The target is the UPF0033 domain-containing protein from Acetobacteraceae.

Target sequence: MQDNRVPDTVMLDITGEKCPMTFVRTRLALDGLLPGGLLAVHLRGAEPHKNVTQSVRALGHLILADQAELDGTFVLTIQKKLVAPPSA

Starting minibinder sequence: SSPSEREARTLRQLIRALEQFMRDTKRDIREVRRMQAAGEGDPAAVEREHADLLRQLRNMIISHRELTRRLAATEAMIQ

Predicted structure:
């Protein structure tokens, strides 16, 4: 018997937001994760998709999946970088 | 530059962009209120825009506080 629980993926719906709030909310959600934590971001439109993707990569996080939906939205699955932040 | 210095620079840029967006949103709220007082536009649509702008501004204020707190913590690690 295996207890192979996958950590819960935090969900963030920013389909109703525009820049810079799209990245602001994504960044703050990632800041609240432990290293290796997963965030799924639901986005609308090519501009937020491009801006969030580029910004997340610039912060050093990994994009594990990038799925275009039929309704013109995208779901980005992001893993928070594994490098531990400095201790307080 | 160090990772903490790079993070602080990025946070400052983001905070500046958010502050500009907050100023623009406050300007839009003033305009919507002027329209309400003057009886301009469709009253139901103007009220919906007003409520949405207030929701957006509230979210920006919350995010600004969180980013500012994060910047302060990052700057403390540089010292």
């Amino acid at each position: 018997m295996q207890d192979n629980r996958v950590p819960d993926t935090v969900m963030l719906d920013i389909t109703g937001e525009k820049c810079p709030m799209t990245f602001v909310r994504t960044r703050l959600a990632l800041d609240g994760l432990l290293p290796g934590g997963l965030l799924a971001v639901h986005l609308r439109g090519a501009e937020p998709h491009k801006n969030v993707t580029q910004s997340v990569r610039a912060l050093g996080h990994l994009i594990l999946a990038d799925q275009a939906e039929l309704d013109g939205t995208f779901v980005l699955t992001i893993q928070k970088k594994l490098v531990a932040p400095p201790s307080a | 530059s160090s990772p903490s210095e790079r993070e602080a620079r990025t946070l400052r840029q983001l905070i500046r962009a958010l502050e500009q967006f907050m100023r623009d949103t406050k300007r839009d709220i003033r305009e919507v209120r002027r329209m309400q007082a003057a009886g301009e536009g469709d009253p139901a649509a103007v009220e919906r825009e007003h409520a949405d702008l207030l929701r957006q501004l509230r979210n920006m204020i919350i995010s600004h506080r969180e980013l500012t707190r994060r910047l302060a913590a990052t700057e403390a690690m540089i010292q």

Every structure and binding outcome described here was predicted by computation, and none was measured.

## Mutant 1: Q56R

Swapping Q56 for arginine on binder helix 2 greatly improved predicted binding over the starting design. The glutamine had only grazed target K18, whereas the arginine lay against it. This brought two positive charges close together, but both side chains have long hydrocarbon stems, and their packing may have outweighed the repulsion. This mutant became the reference, the best design so far and the base for further swaps.

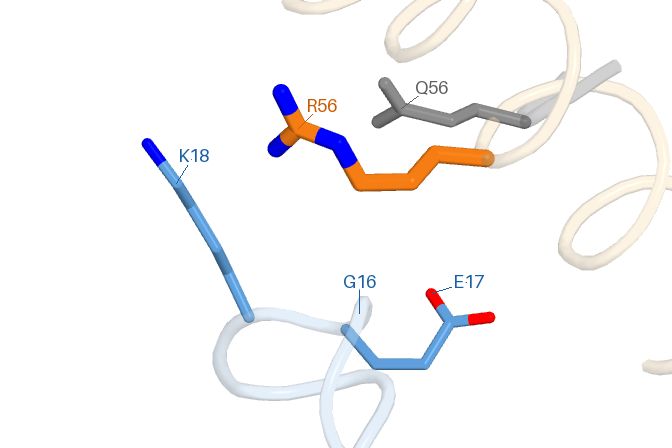
Q56R beside target G16, E17 and K18, with the old side chain in gray, the new one in orange and target residues in blue. These views use one predicted model apiece and draw its polar contacts as dashes; a bond that most other predictions lack is treated as absent in the text.

## Mutant 2: L67F

L67F, on helix 2, was strongly disfavored by the calculation. In the reference, the leucine rested on V24 and L28, a hydrophobic patch on a target helix. With phenylalanine, the binder could not be placed reliably. Both side chains are hydrophobic, so the larger, rigid ring was probably a poor fit in shape.

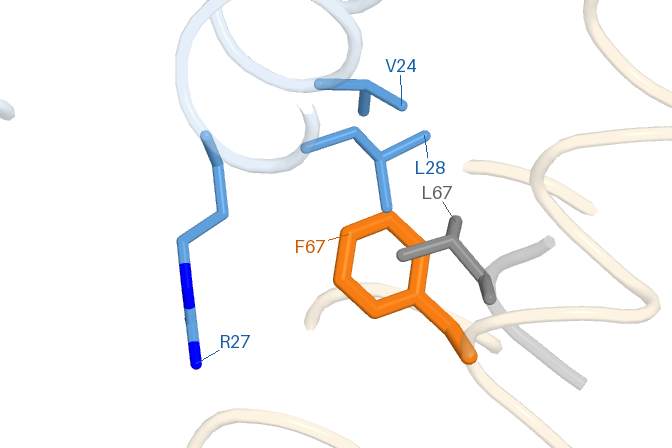
L67F with target V24, R27 and L28.

## Mutant 3: T10W/R70Q

Predicted binding fell sharply with T10W/R70Q. Binder T10, on helix 1, had brushed target R27, while R70, on helix 2, had leaned on target D31. The mutant gave no dependable model of the complex. Tryptophan may have crowded the interface, or glutamine may have removed a useful positive charge beside the aspartate, but the two effects could not be separated.

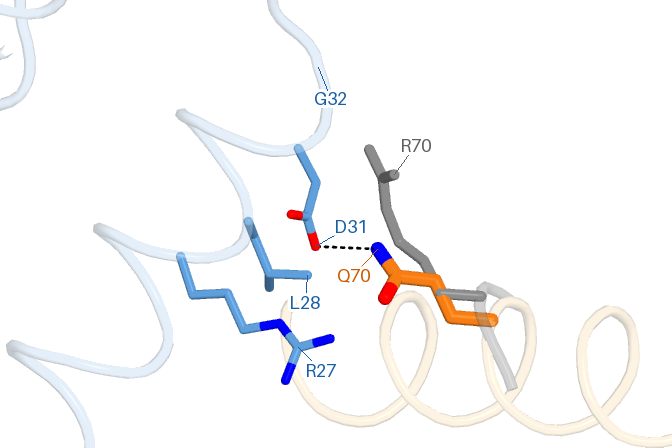
R70Q near target R27, L28 and D31.

## Mutant 4: R55N

The helix 2 swap R55N was expected to hurt binding considerably. The arginine had formed a salt bridge with target E17 and a hydrogen bond to the backbone of target G16. Asparagine, shorter and uncharged, kept no lasting hold on the target. Losing both links to this loop was the likely cost, and R55 stayed.

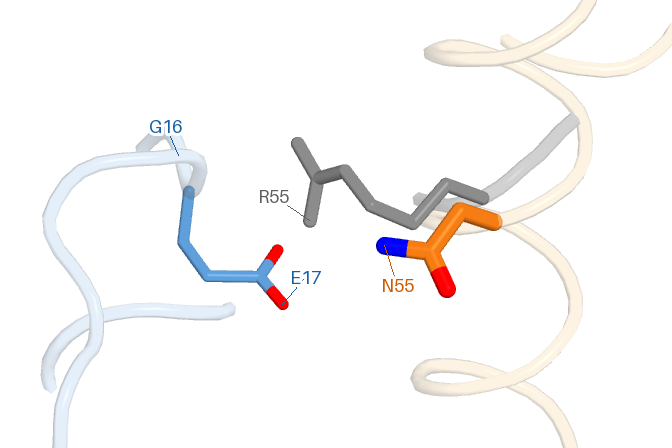
R55N beside target G16 and E17.

## Mutant 5: M60R/L67I

The calculation heavily disfavored M60R/L67I, both on helix 2. Binder M60 had sat against target M21, and L67 against target V24 and L28, but the mutant's position on the target was uncertain. Arginine put a charge where a hydrophobic contact had been, and isoleucine moved the side chain's branch closer to the backbone. Either could have spoiled the fit.

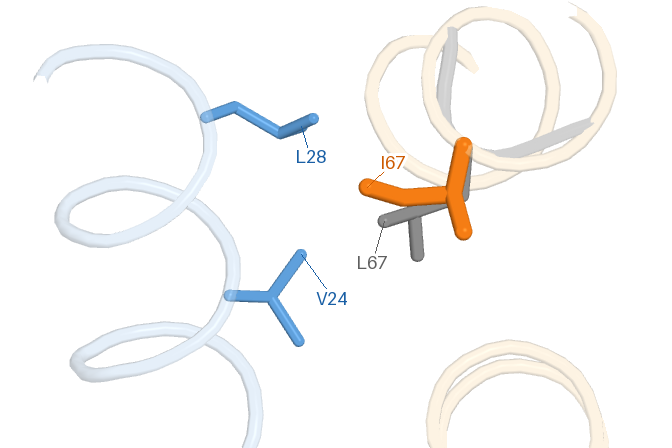
L67I with target V24 and L28, the mutant overlaid on the reference pose.

## Mutant 6: E7K

With E7K, on helix 1, predicted binding was greatly reduced. The glutamate had made a salt bridge with target R27, although it also lay near the like charge of target D31. Lysine might have suited that aspartate, yet no trustworthy bound arrangement emerged. The pairing with target R27 seems to have mattered more, since reversing the charge would turn that attraction into repulsion.

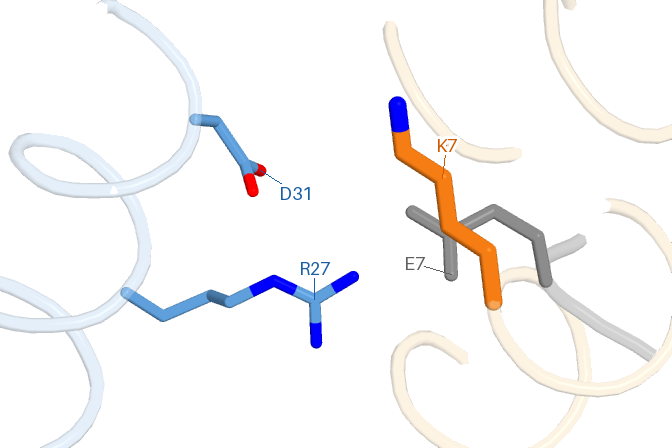
E7K near target R27 and D31.

## Mutant 7: L11E/E66D

Together, L11E/E66D were expected to hurt a great deal. Binder L11, on helix 1, had only just reached target R27, and E66, on helix 2, had rested against target L28. An acid near the arginine looked plausible, but the binder's placement became unreliable. Aspartate may have been too short to cover the target leucine, or losing L11 may have disturbed the binder's own packing.

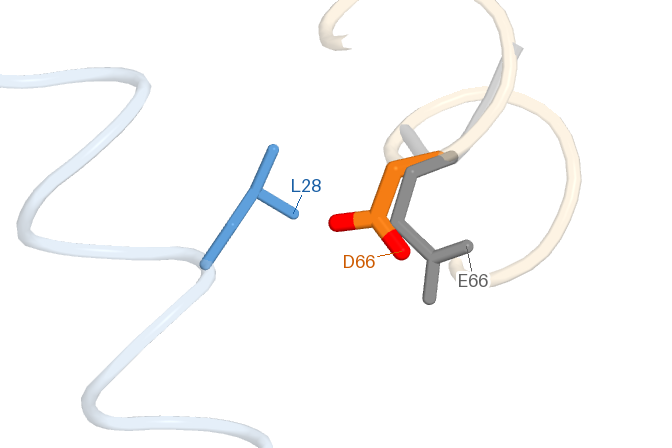
E66D beside target L28, the mutant overlaid on the reference pose.

## Mutant 8: D52N/L67Y

The helix 2 pair D52N/L67Y was also strongly disfavored by the calculation. Binder D52 had made no consistent contact with the target, whereas L67 had covered target V24 and L28. No convincing complex was obtained. The tyrosine was the likelier cause, given what phenylalanine alone did at this position, though an effect of D52N could not be excluded.

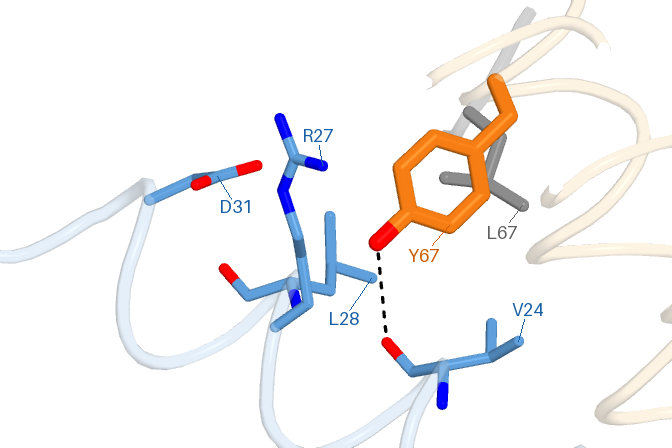
L67Y among target V24, R27, L28 and D31.

## Mutant 9: M35K

M35K, on helix 1, left predicted binding essentially unchanged. Neither the methionine nor the lysine engaged the target in any sustained way, which probably explains why the added charge was tolerated. The swap was not carried forward.

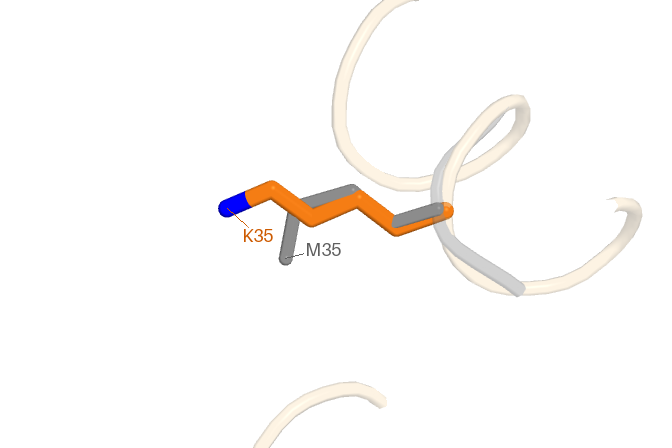
M35K, with the reference binder overlaid on the new pose and no target residue near enough to draw.

## Mutant 10: R56Q/E66W

A large drop in predicted binding followed R56Q/E66W, on helix 2. Binder R56 had lain along target K18, and E66 along target L28, but the mutant had no well-defined binding position. Restoring glutamine undid the favorable swap of mutant 1 and probably accounted for some of the loss. What the bulky tryptophan added to it was unclear.

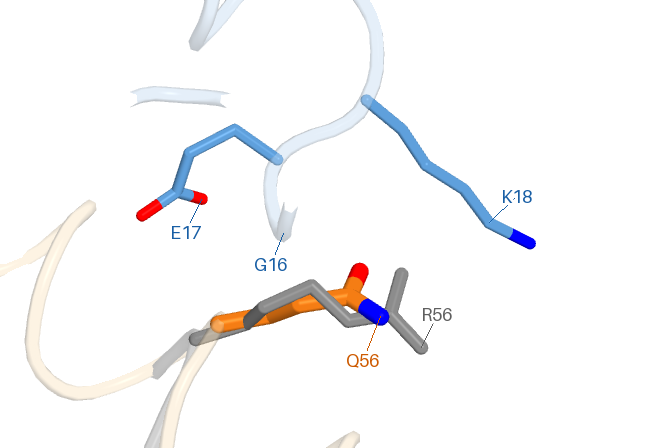
R56Q with target G16, E17 and K18, the mutant overlaid on the reference pose.

## Mutant 11: L67Y/R70H

L67Y/R70H, on helix 2, was expected to hurt severely. These binder positions had met target V24 and L28, and target D31, respectively, and the mutant could not be positioned with confidence. An aromatic ring at 67 was again suspect. Histidine, shorter than arginine and mostly neutral, may also have been a poorer partner for the aspartate.

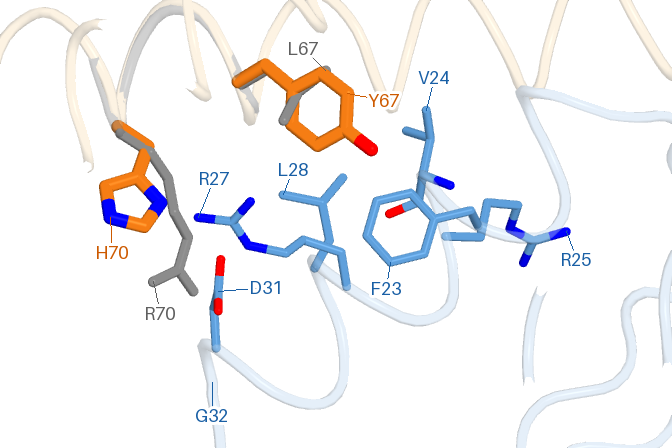
L67Y/R70H near target V24, R27, L28 and D31, the mutant overlaid on the reference pose.

## Mutant 12: L18V/E66Q

The calculation favored L18V/E66Q. On helix 1, L18 had contacted target M21, and the smaller valine met both M21 and V24 of the target. On helix 2, glutamine kept the glutamate's contact with target L28, suggesting that this contact needed no charge. Elsewhere, binder N59 came to rest against target R25, while binder S63 eased away from target M21.

A smaller residue reaching an additional neighbor suggests that the binder settled a little differently, though neither swap could be credited alone. Both joined Q56R in the new reference.

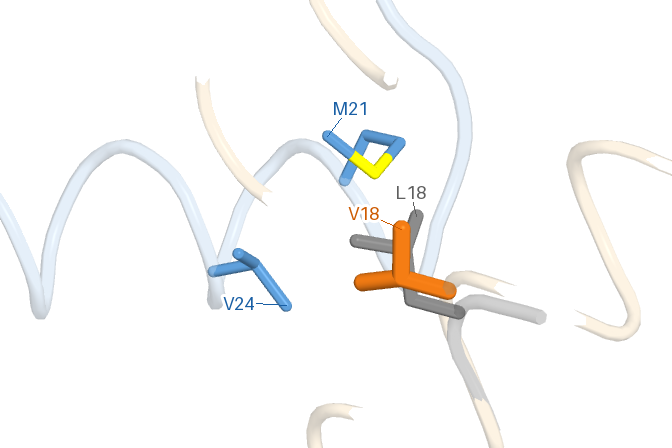
L18V with target M21 and V24.

## Mutant 13: M60A/R70K

Predicted binding improved with M60A/R70K, on helix 2. Alanine still touched target M21, as the much longer methionine had. In the current reference, binder R70 formed a salt bridge with target D31 but also approached the positive target R27. Lysine kept the bridge and the packing against D31 without that close approach, one possible source of the gain.

At the target loop, binder R56 took over the hydrogen bond to the G16 backbone from binder R55, which also lost its salt bridge with target E17. The R55 contacts seen earlier were evidently dispensable in this setting. Both swaps entered the reference, their separate contributions unresolved.

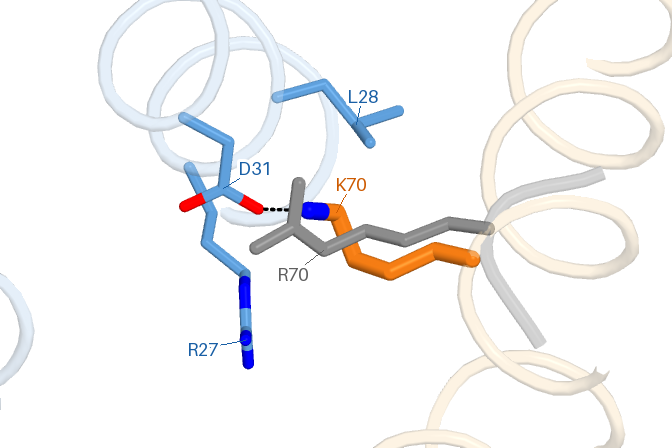
R70K beside target R27, L28 and D31.

## Mutant 14: E7V/F21M

On helix 1, E7V/F21M greatly reduced predicted binding. Valine gave up the salt bridge from binder E7 to target R27. The ring of binder F21 had spread across target K18, P20 and M21, while its replacement merely skimmed P20. Binder V18 also lost its packing against target V24, as did R56 against target K18. Removing a charge pair and a broad hydrophobic contact at once probably loosened the wider interface.

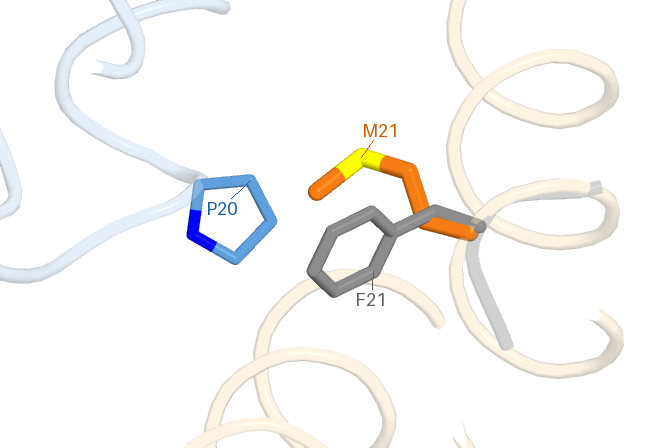
F21M near target P20, with the reference binder overlaid on the new pose.

## Mutant 15: L14M/F21L

The calculation was indifferent to L14M/F21L, also on helix 1. Binder L14 had contacted target F23, and the longer methionine reached target V24 and R27 as well. Leucine at binder position 21 retained target P20 and M21 but lost K18. A gain may have offset a loss, or both swaps may have been nearly neutral. The reference kept L14 and F21.

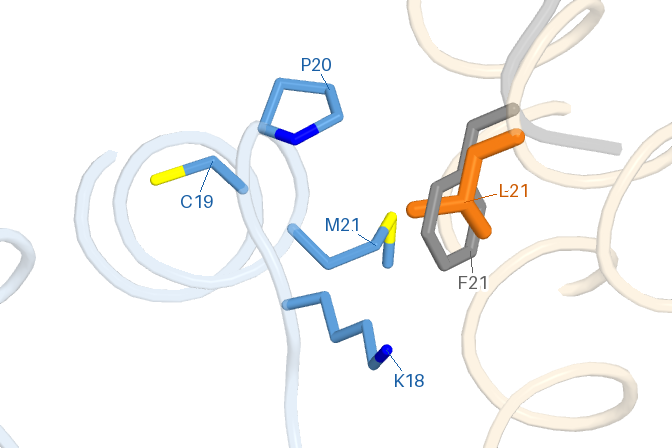
F21L with target K18, C19, P20 and M21.

## Mutant 16: L11D/S63Y

L11D/S63Y was expected to hurt substantially. On helix 1, aspartate turned a glancing contact with target R27 into a salt bridge. On helix 2, tyrosine pressed against target M21, V24, R25 and L28, which serine had scarcely reached, and hydrogen-bonded to R25.

Those gains did not explain the result, but losses elsewhere might. Binder N59 lost its hydrogen bond to target E17, and binder K70 lost its salt bridge with target D31 and came close to the like-charged target R27. New contacts can come at the expense of more useful ones.

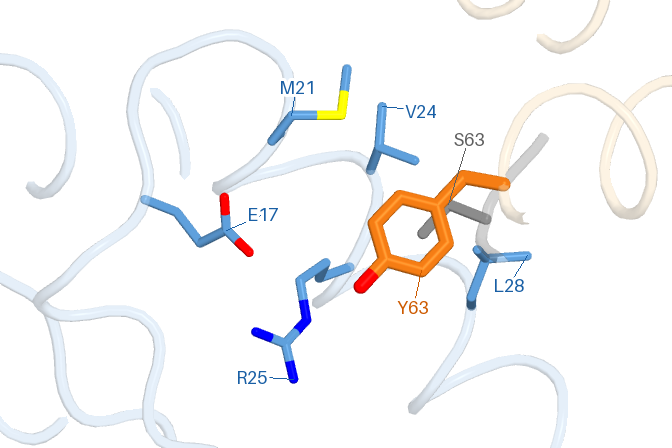
S63Y among target E17, M21, V24, R25 and L28.

## Mutant 17: L14V/R56L

Predicted binding was much reduced by L14V/R56L. Binder L14, on helix 1, had rested on target F23. R56, on helix 2, had lain against target K18 and hydrogen-bonded to the target G16 backbone. The mutant yielded no reliable bound structure. Valine may have fallen short of the phenylalanine, and a leucine side chain cannot make that hydrogen bond, so either swap could have contributed.

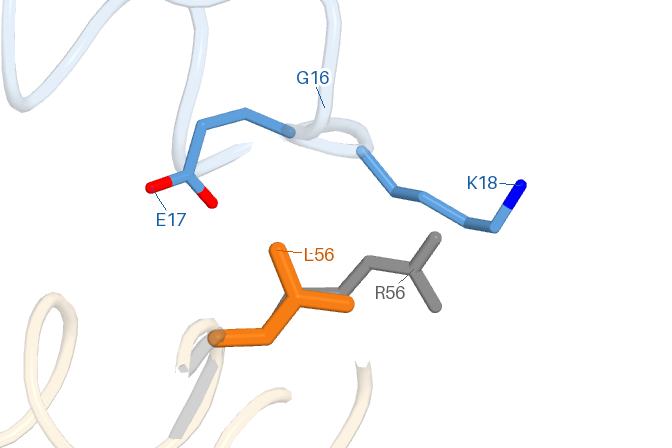
R56L with target G16, E17 and K18, the mutant overlaid on the reference pose.

## What the predictions favor

The best design overall was mutant 13, carrying L18V/Q56R/M60A/E66Q/R70K, with predicted binding far better than that of the starting design.

Its sequence: SSPSEREARTLRQLIRAVEQFMRDTKRDIREVRRMQAAGEGDPAAVEREHADLLRRLRNAIISHRQLTRKLAATEAMIQ

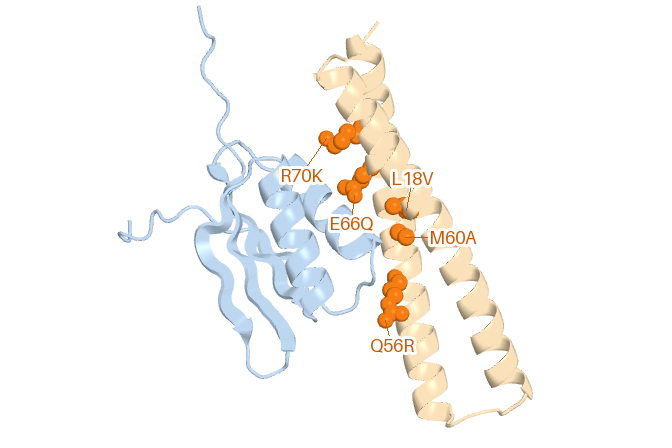
The whole final complex, with the target in pale blue, the binder in pale orange and side chains that differ from the start as orange spheres.

The predictions favor a binder with a closely fitted hydrophobic center. On helix 1, this means L14 against target F23, A17 against target P20, V18 against target M21 and V24, and F21 across target K18, P20 and M21. Methionine at 14 with leucine at 21 is an acceptable alternative. On helix 2, alanine suffices at 60 against target M21, while Q66 and L67 cover target L28.

Around that center, they favor well-placed polar partners: glutamate at binder position 7 for target R27, lysine at 70 for target D31, arginine at 56 for target G16 and K18, and asparagine at 59 for target E17 and R25.

Single swaps argue against lysine at binder position 7, phenylalanine at 67 and, at least while R55 holds the target loop, asparagine at 55. Paired swaps warn less firmly against a charge at 60, bulk at 63, an acid at 11, or tyrosine at 67. Overall, the calculation prefers modestly sized side chains on helix 2 where it meets the hydrophobic patch, with the salt bridges to target R27 and D31 left intact.